The binder covers a largely helical surface of the Bacillaceae transcriptional regulator SinR, where nonpolar and aromatic side chains lie among charged ones and beside an acidic loop. The binder itself has 75 residues and three helices. All structures and binding outcomes here are computed predictions, not measurements.

Target sequence: MMIGENISRIRKQKHFTLSELAERANISKSYLSNIERDLNKNPSIHVIEKLAQVLQVDVMTILGNNREESVTEHEWIRFVQELKTMGIDKETLEDYRPVFEFIRWKNAKNE

Starting binder, the initial running best: SMSPFEIFARIAEKLQKRSKSQQNKLKARVIRKRALEYAEKLKRGELTPEQEEEFAGRLAAQFFRIIKAKYINGE

Backbone model:
Amino acid sequence: MMIGENISRIRKQKHFTLSELAERANISKSYLSNIERDLNKNPSIHVIEKLAQVLQVDVMTILGNNREESVTEHEWIRFVQELKTMGIDKETLEDYRPVFEFIRWKNAKNE
Amino acid sequence: SMSPFEIFARIAEKLQKRSKSQQNKLKARVIRKRALEYAEKLKRGELTPEQEEEFAGRLAAQFFRIIKAKYINGE
């Protein structure tokens, strides 16, 4: 999945021409074209945020996280088990503990 | 003491440094920025308890997917 492909798709869905989007995002048409064609592989976070604002979408939609799904307790348990099987060290797992504990807490609340 | 959002921002910074793909690094940077923004709003009293829980939940889900991409997909 490529950032440029997502931008092009969303732009067309929102009925923006390349020129219109570039103008409203205050970037050059050629710069936007390079992003959409994946010729610029490292677009700045500022530009991505500006494009998301103009297109009225979440930045994560542009970055390839199209679904707003909550994470189930089952998914995080399986993931932790996979990490342990792969031999990921305990210190690294401890760094991520607050994320895992929040997910577990939220699932127990049956939100 | 640190708010949950400040803790998330620290985790995001570590995840950014550990990720290899530019896309995964960008995702981690976005999450860090959001966590810091929410931490600031919380300090100013600008978040309801419901908003705090919702935003923390969204961040946690985004973290899970980025961590999974890093370690399972090699990104």

Q: Does binding survive p.Arg29Gln intact?

A: Yes, and it is predicted to improve. In binder helix 2, arginine rests against target Ile45, whereas glutamine only grazes it. The contacts do not explain the gain, though removing a charge beside a nonpolar residue may help. This variant becomes the running best.

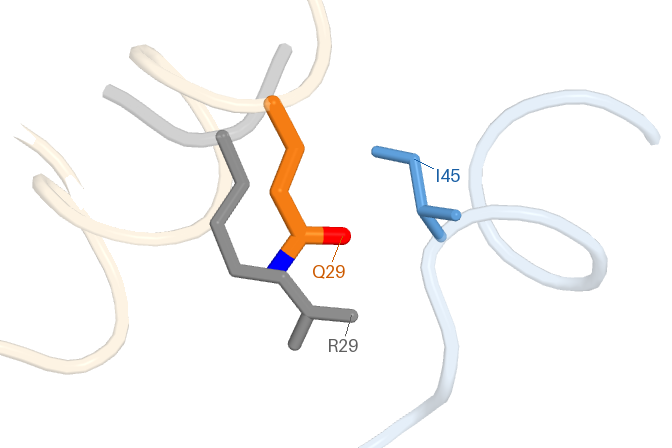
The p.Arg29Gln site near target Ile45, with the old side chain gray, the new one orange and target residues blue. Throughout, dashed lines are the polar contacts of just the one model drawn; the text goes by what most predictions agree on, which may be fewer bonds.

Q: How does p.Gln22Pro with p.Arg65His look for binding?

A: Poor; predicted binding deteriorates, and neither mutation is kept. Proline preserves the contact with target Asn42 but may disturb helix 2, since it lacks a backbone amide hydrogen. In helix 3, histidine loses arginine's salt bridge to target Glu75 and hydrogen bond to the Ser70 backbone. Either mutation could be responsible.

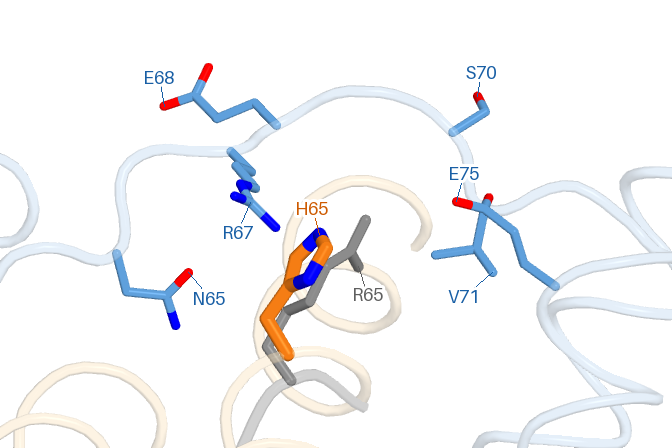
The p.Arg65His site with target Glu68, Ser70 and Glu75.

Q: Can p.Pro4Ile with p.Tyr71Leu be regarded as beneficial for engaging the target?

A: Yes, the pair is predicted to be beneficial, and both carry forward. In helix 1, isoleucine reaches target Phe102, where proline has no lasting contact. In helix 3, leucine meets target Leu83, giving up tyrosine's contacts with Thr92, Leu93 and Tyr96, including a hydrogen bond to the last. Better nonpolar fit at either site may account for the gain.

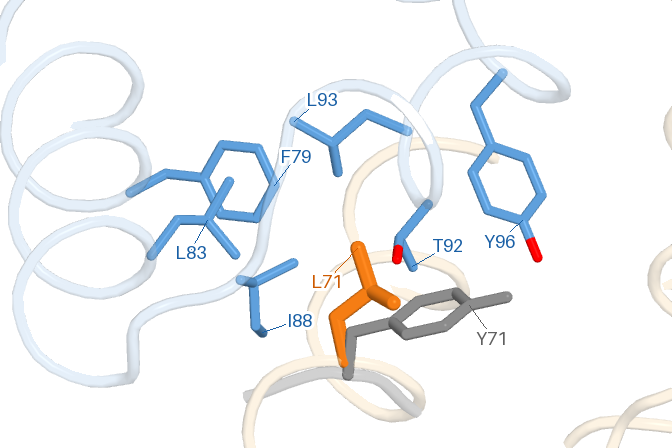
The p.Tyr71Leu site with target Leu83, Thr92, Leu93 and Tyr96.

Q: Is the variant with p.Lys27Leu and p.Leu71Met better, worse, or the same as the running best?

A: Far worse in predicted binding, so it is dropped. In helix 2, leucine retains lysine's contacts with target Met60 and Leu63 and adds Asn65. Methionine leaves target Leu83 for Ile88, Thr92 and Leu93. That shift may be costly, but its effect cannot be separated from the loss of lysine.

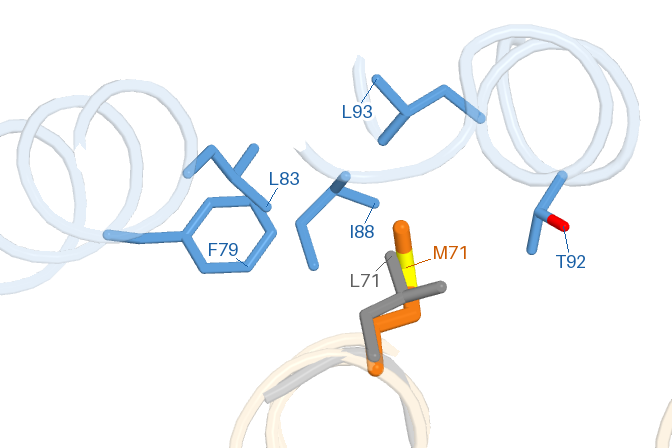
The p.Leu71Met site with target Leu83, Ile88, Thr92 and Leu93.

Q: True or false: the variant with p.Phe8Val and p.Glu53Val would outperform the running best.

A: False, it is predicted to underperform badly and is discarded. Binder Phe8, in helix 1, lies against target Val99 and Phe102. Binder Glu53, in helix 3, touches target Trp105 and pairs with Lys106 and Lys109. The variant cannot be placed reliably, so its contacts are unknown; losing aromatic bulk, charge or both is a plausible cause.

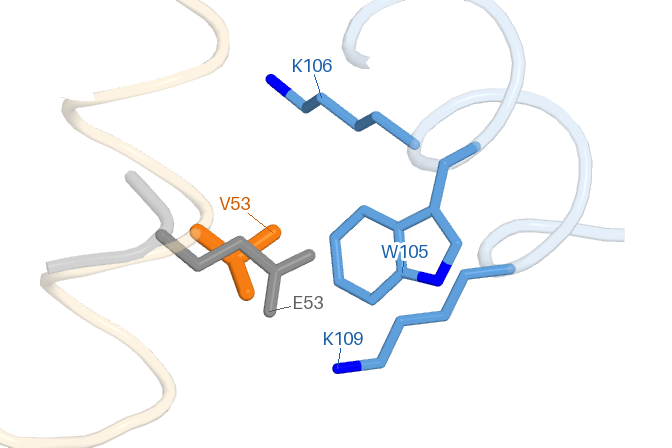
The p.Glu53Val site with target Trp105, Lys106 and Lys109.

Q: Does binding survive p.Gln23Leu with p.Phe63Leu intact?

A: Yes, and modelled binding improves, so both join the running best. In helix 2, leucine gives up glutamine's hydrogen bond to the backbone of target Leu63, but still touches that residue and adds Ile3. In helix 3, binder position 63 contacts target Val99 before and after. The wider nonpolar contact at position 23 may help, though neither mutation is tested alone.

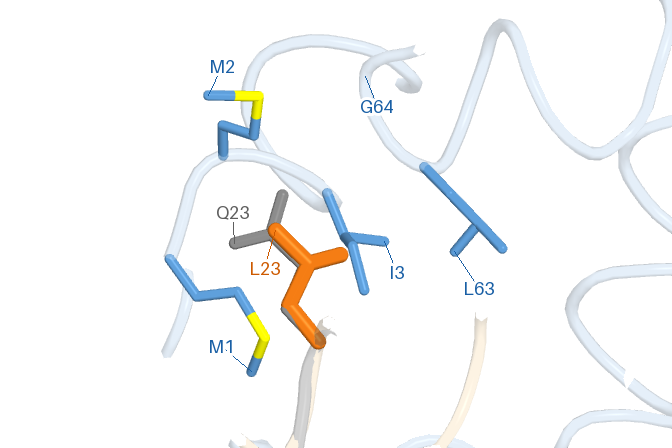
The p.Gln23Leu site with target Ile3 and Leu63.

Q: How does p.Lys27Asn look for binding?

A: Unremarkable, with predicted binding about unchanged, and it is not kept. The shorter asparagine loses target Met60, stays against Leu63 and hydrogen-bonds to Asn65. The polar gain may offset the lost packing.

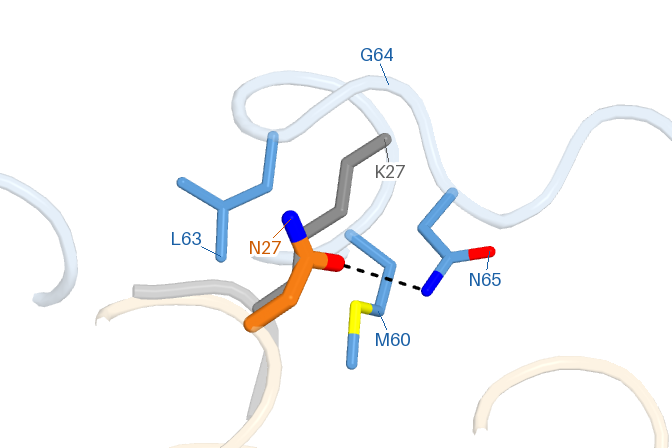
The p.Lys27Asn site with target Met60, Leu63 and Asn65.

Q: Can p.Glu53Asn with p.Arg65Ile be regarded as beneficial?

A: No, the pair is predicted to be inconsequential and is left behind. Asparagine loses the salt bridges to target Lys106 and Lys109. Isoleucine loses those to target Glu68 and Glu75 and touches Arg67 instead. Unless the effects cancel, these charge pairs add little, perhaps because water competes for them. That points toward binder Phe8 as the costlier loss in the earlier valine step.

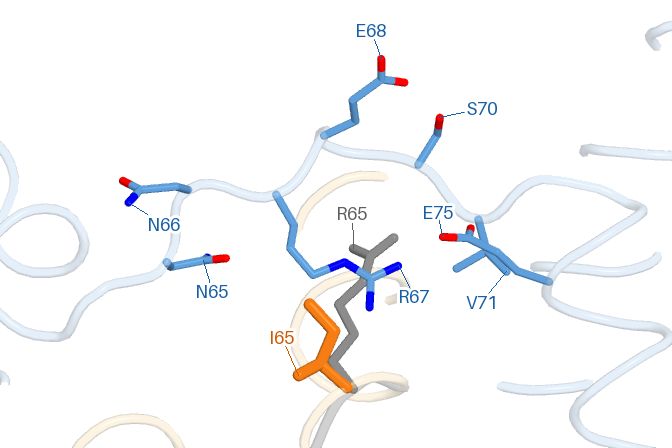
The p.Arg65Ile site with target Arg67, Glu68 and Glu75.

Q: Is the variant with p.Glu53Gln and p.Ile72Tyr better, worse, or the same as the running best?

A: Much worse, by prediction, and it is set aside. Glutamine keeps target Trp105 but loses the salt bridges. Near the end of helix 3, tyrosine keeps target Glu82 and Met86 but loses isoleucine's contacts with Phe79 and Leu83. Binder Leu71 also parts from target Leu83. Since the previous step tolerates an uncharged position 53, a poorly fitting tyrosine ring is the likelier cause.

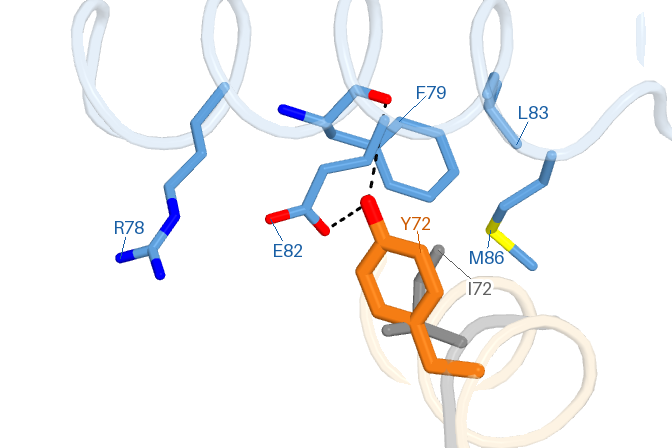
The p.Ile72Tyr site with target Phe79, Glu82, Leu83 and Met86.

Q: True or false: the p.Arg65Pro variant would outperform the running best.

A: False, the two are expected to tie, and arginine stays. Proline only brushes target Asn65, giving up the salt bridges to Glu68 and Glu75 and the hydrogen bonds to the loop backbone. These links appear dispensable, which casts suspicion on p.Gln22Pro in its earlier pairing with p.Arg65His.

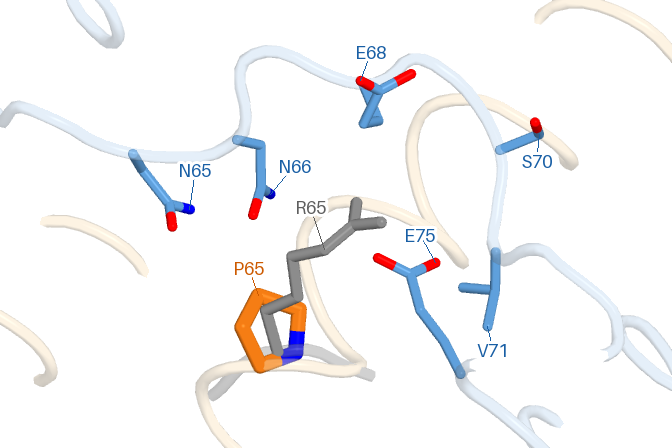
The p.Arg65Pro site with target Asn65, Glu68, Ser70 and Glu75.

Q: Does binding survive p.Lys14Arg with p.Val30Leu intact?

A: No, it is predicted to weaken, and neither is kept. In helix 1, arginine preserves lysine's salt bridge to target Asp95. In helix 2, leucine keeps target Val59 and Met60 but loses valine's contact with Ile45. The compact valine may fit this patch better, although the step does not isolate it.

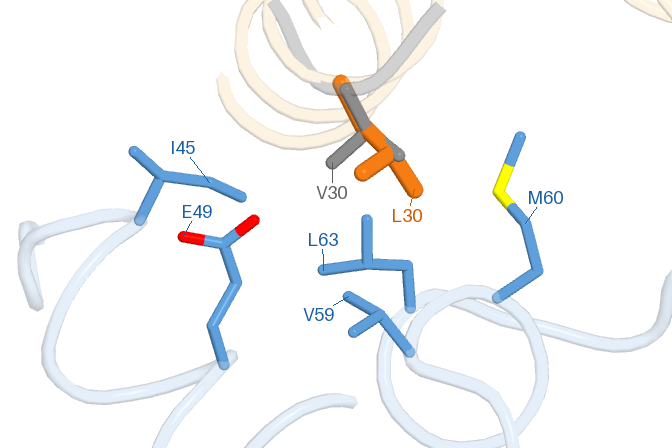
The p.Val30Leu site with target Ile45, Val59 and Met60.

Q: How does p.Leu15Ala look for binding?

A: Unremarkable; computed binding is much the same, and leucine stays. Shortening this helix 1 side chain removes its contact with target Tyr96, while binder Arg18 gains a hydrogen bond to that tyrosine. The lost contact may be minor or compensated.

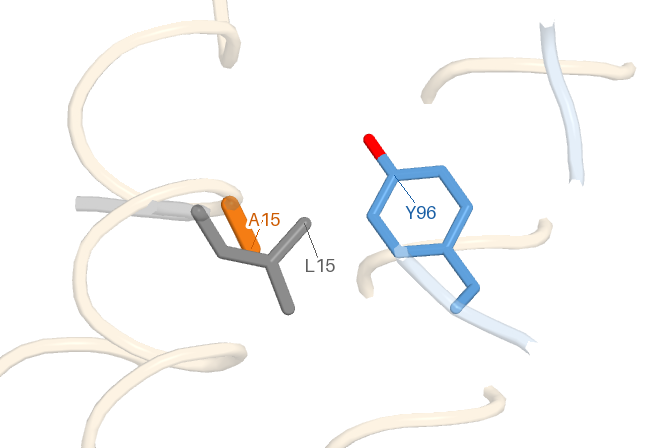
The p.Leu15Ala site with target Tyr96.

Q: Can p.Lys43Arg be regarded as beneficial for engaging the target?

A: No, it is inconsequential in the prediction and is not adopted. This helix 2 position stays positively charged and makes no persistent target contact with either side chain, which probably explains the tie.

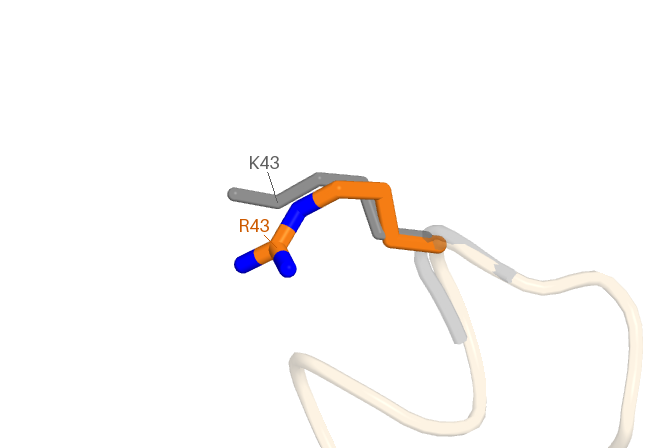
The p.Lys43Arg site, with no target residue near enough to draw.

Q: Is the p.Arg58Met variant better, worse, or the same as the running best?

A: About the same in modelled binding, so arginine remains. In helix 3, arginine forms a salt bridge with target Glu69, whereas methionine finds no lasting partner. Charge pairing with this loop again seems to contribute little.

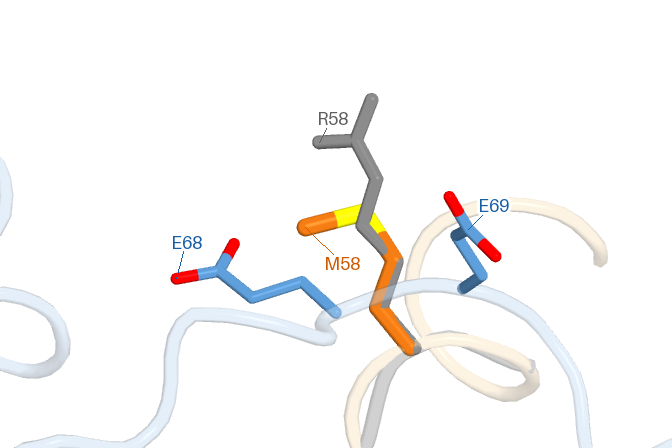
The p.Arg58Met site with target Glu68 and Glu69.

Q: True or false: the p.Ala61Val variant would outperform the running best.

A: False, a tie is predicted, and alanine stays. Valine extends this helix 3 contact from target Ser70 to Glu69 and Val71, while binder Arg58 and Arg65 each lose a polar link to the loop. Extra contact with this mostly polar stretch appears to bring no net benefit.

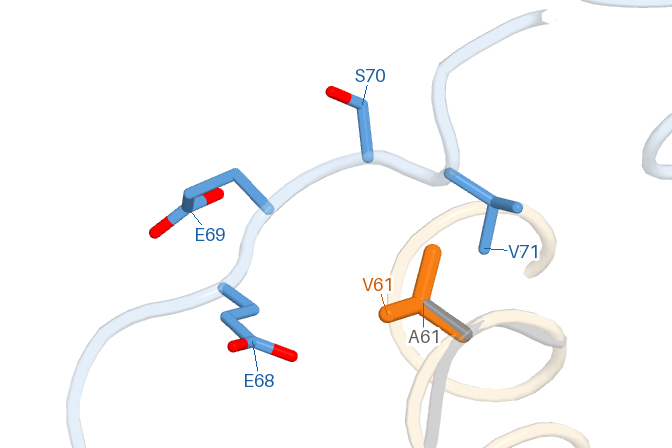
The p.Ala61Val site with target Glu69, Ser70 and Val71.

Q: Does binding survive p.Leu71Asn intact?

A: No, predicted binding weakens sharply, and leucine is retained. Leucine sits against target Leu83 and Tyr96, while the asparagine variant yields no trustworthy bound arrangement. Asparagine is similar in size but polar, so this lone mutation suggests that the site needs a nonpolar side chain.

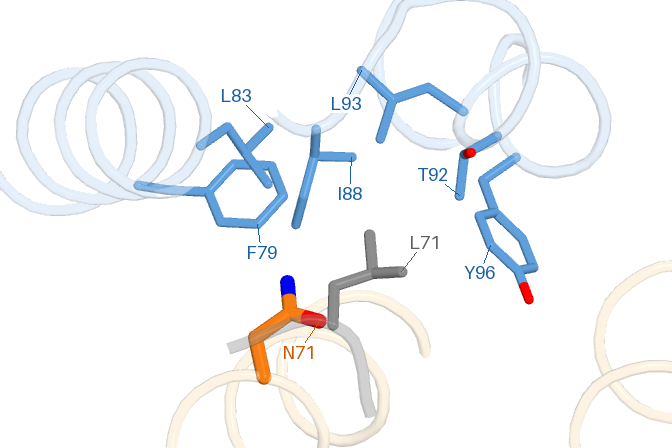
The p.Leu71Asn variant overlaid on the earlier design's pose, with target Phe79, Leu83 and Tyr96.

Q: How does p.Lys27Leu with p.Phe64Trp look for binding?

A: Very poor; predicted binding deteriorates greatly, and the pair is dropped. Leucine again adds target Asn65. In helix 3, tryptophan keeps phenylalanine's contacts with target Val71, Trp76, Phe79 and Ile103 and adds Phe100, but binder Ile72 loses target Leu83. The larger ring may displace its neighbours. However, both steps containing p.Lys27Leu fare badly, so that mutation could equally be the cause.

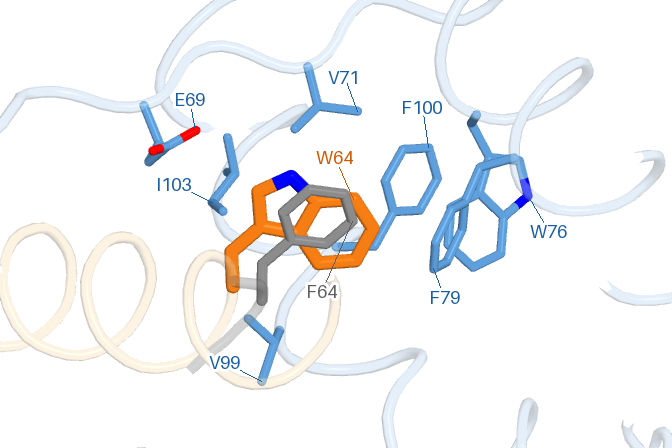
The p.Phe64Trp site with target Val71, Trp76, Phe79, Phe100 and Ile103.

The best design overall carries p.Pro4Ile, p.Gln23Leu, p.Arg29Gln, p.Phe63Leu and p.Tyr71Leu, and is predicted to bind far better than the start.

Its sequence: SMSIFEIFARIAEKLQKRSKSQLNKLKAQVIRKRALEYAEKLKRGELTPEQEEEFAGRLAAQLFRIIKAKLINGE

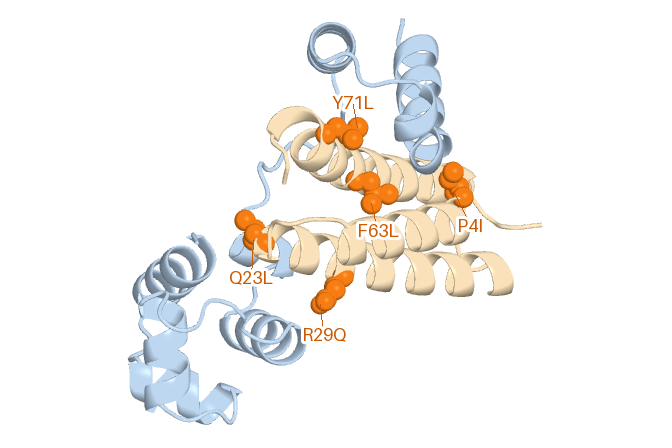
The whole final complex, with the target pale blue, the binder pale orange and side chains that differ from the start as orange spheres.

The predictions favor closely fitted nonpolar side chains on all three binder helices. In helix 3, Phe64, Leu71 and Ile72 cover the target's Trp76, Phe79, Leu83 and Tyr96, with the clearest evidence for leucine at 71. Binder Ile4, Phe8 and Leu63 cover target Val99 and Phe102. In helix 2, Leu23 and Val30 meet the target's Ile3, Ile45, Val59 and Met60, and glutamine is preferred to arginine at binder position 29. Salt bridges from binder positions 53, 58 and 65 appear optional.

The predictions argue against polar asparagine at binder position 71. With less certainty, because these mutations come in pairs, they also discourage shrinking Phe8, enlarging Val30, Phe64 or Ile72, and placing proline at 22, leucine at 27 or methionine at 71.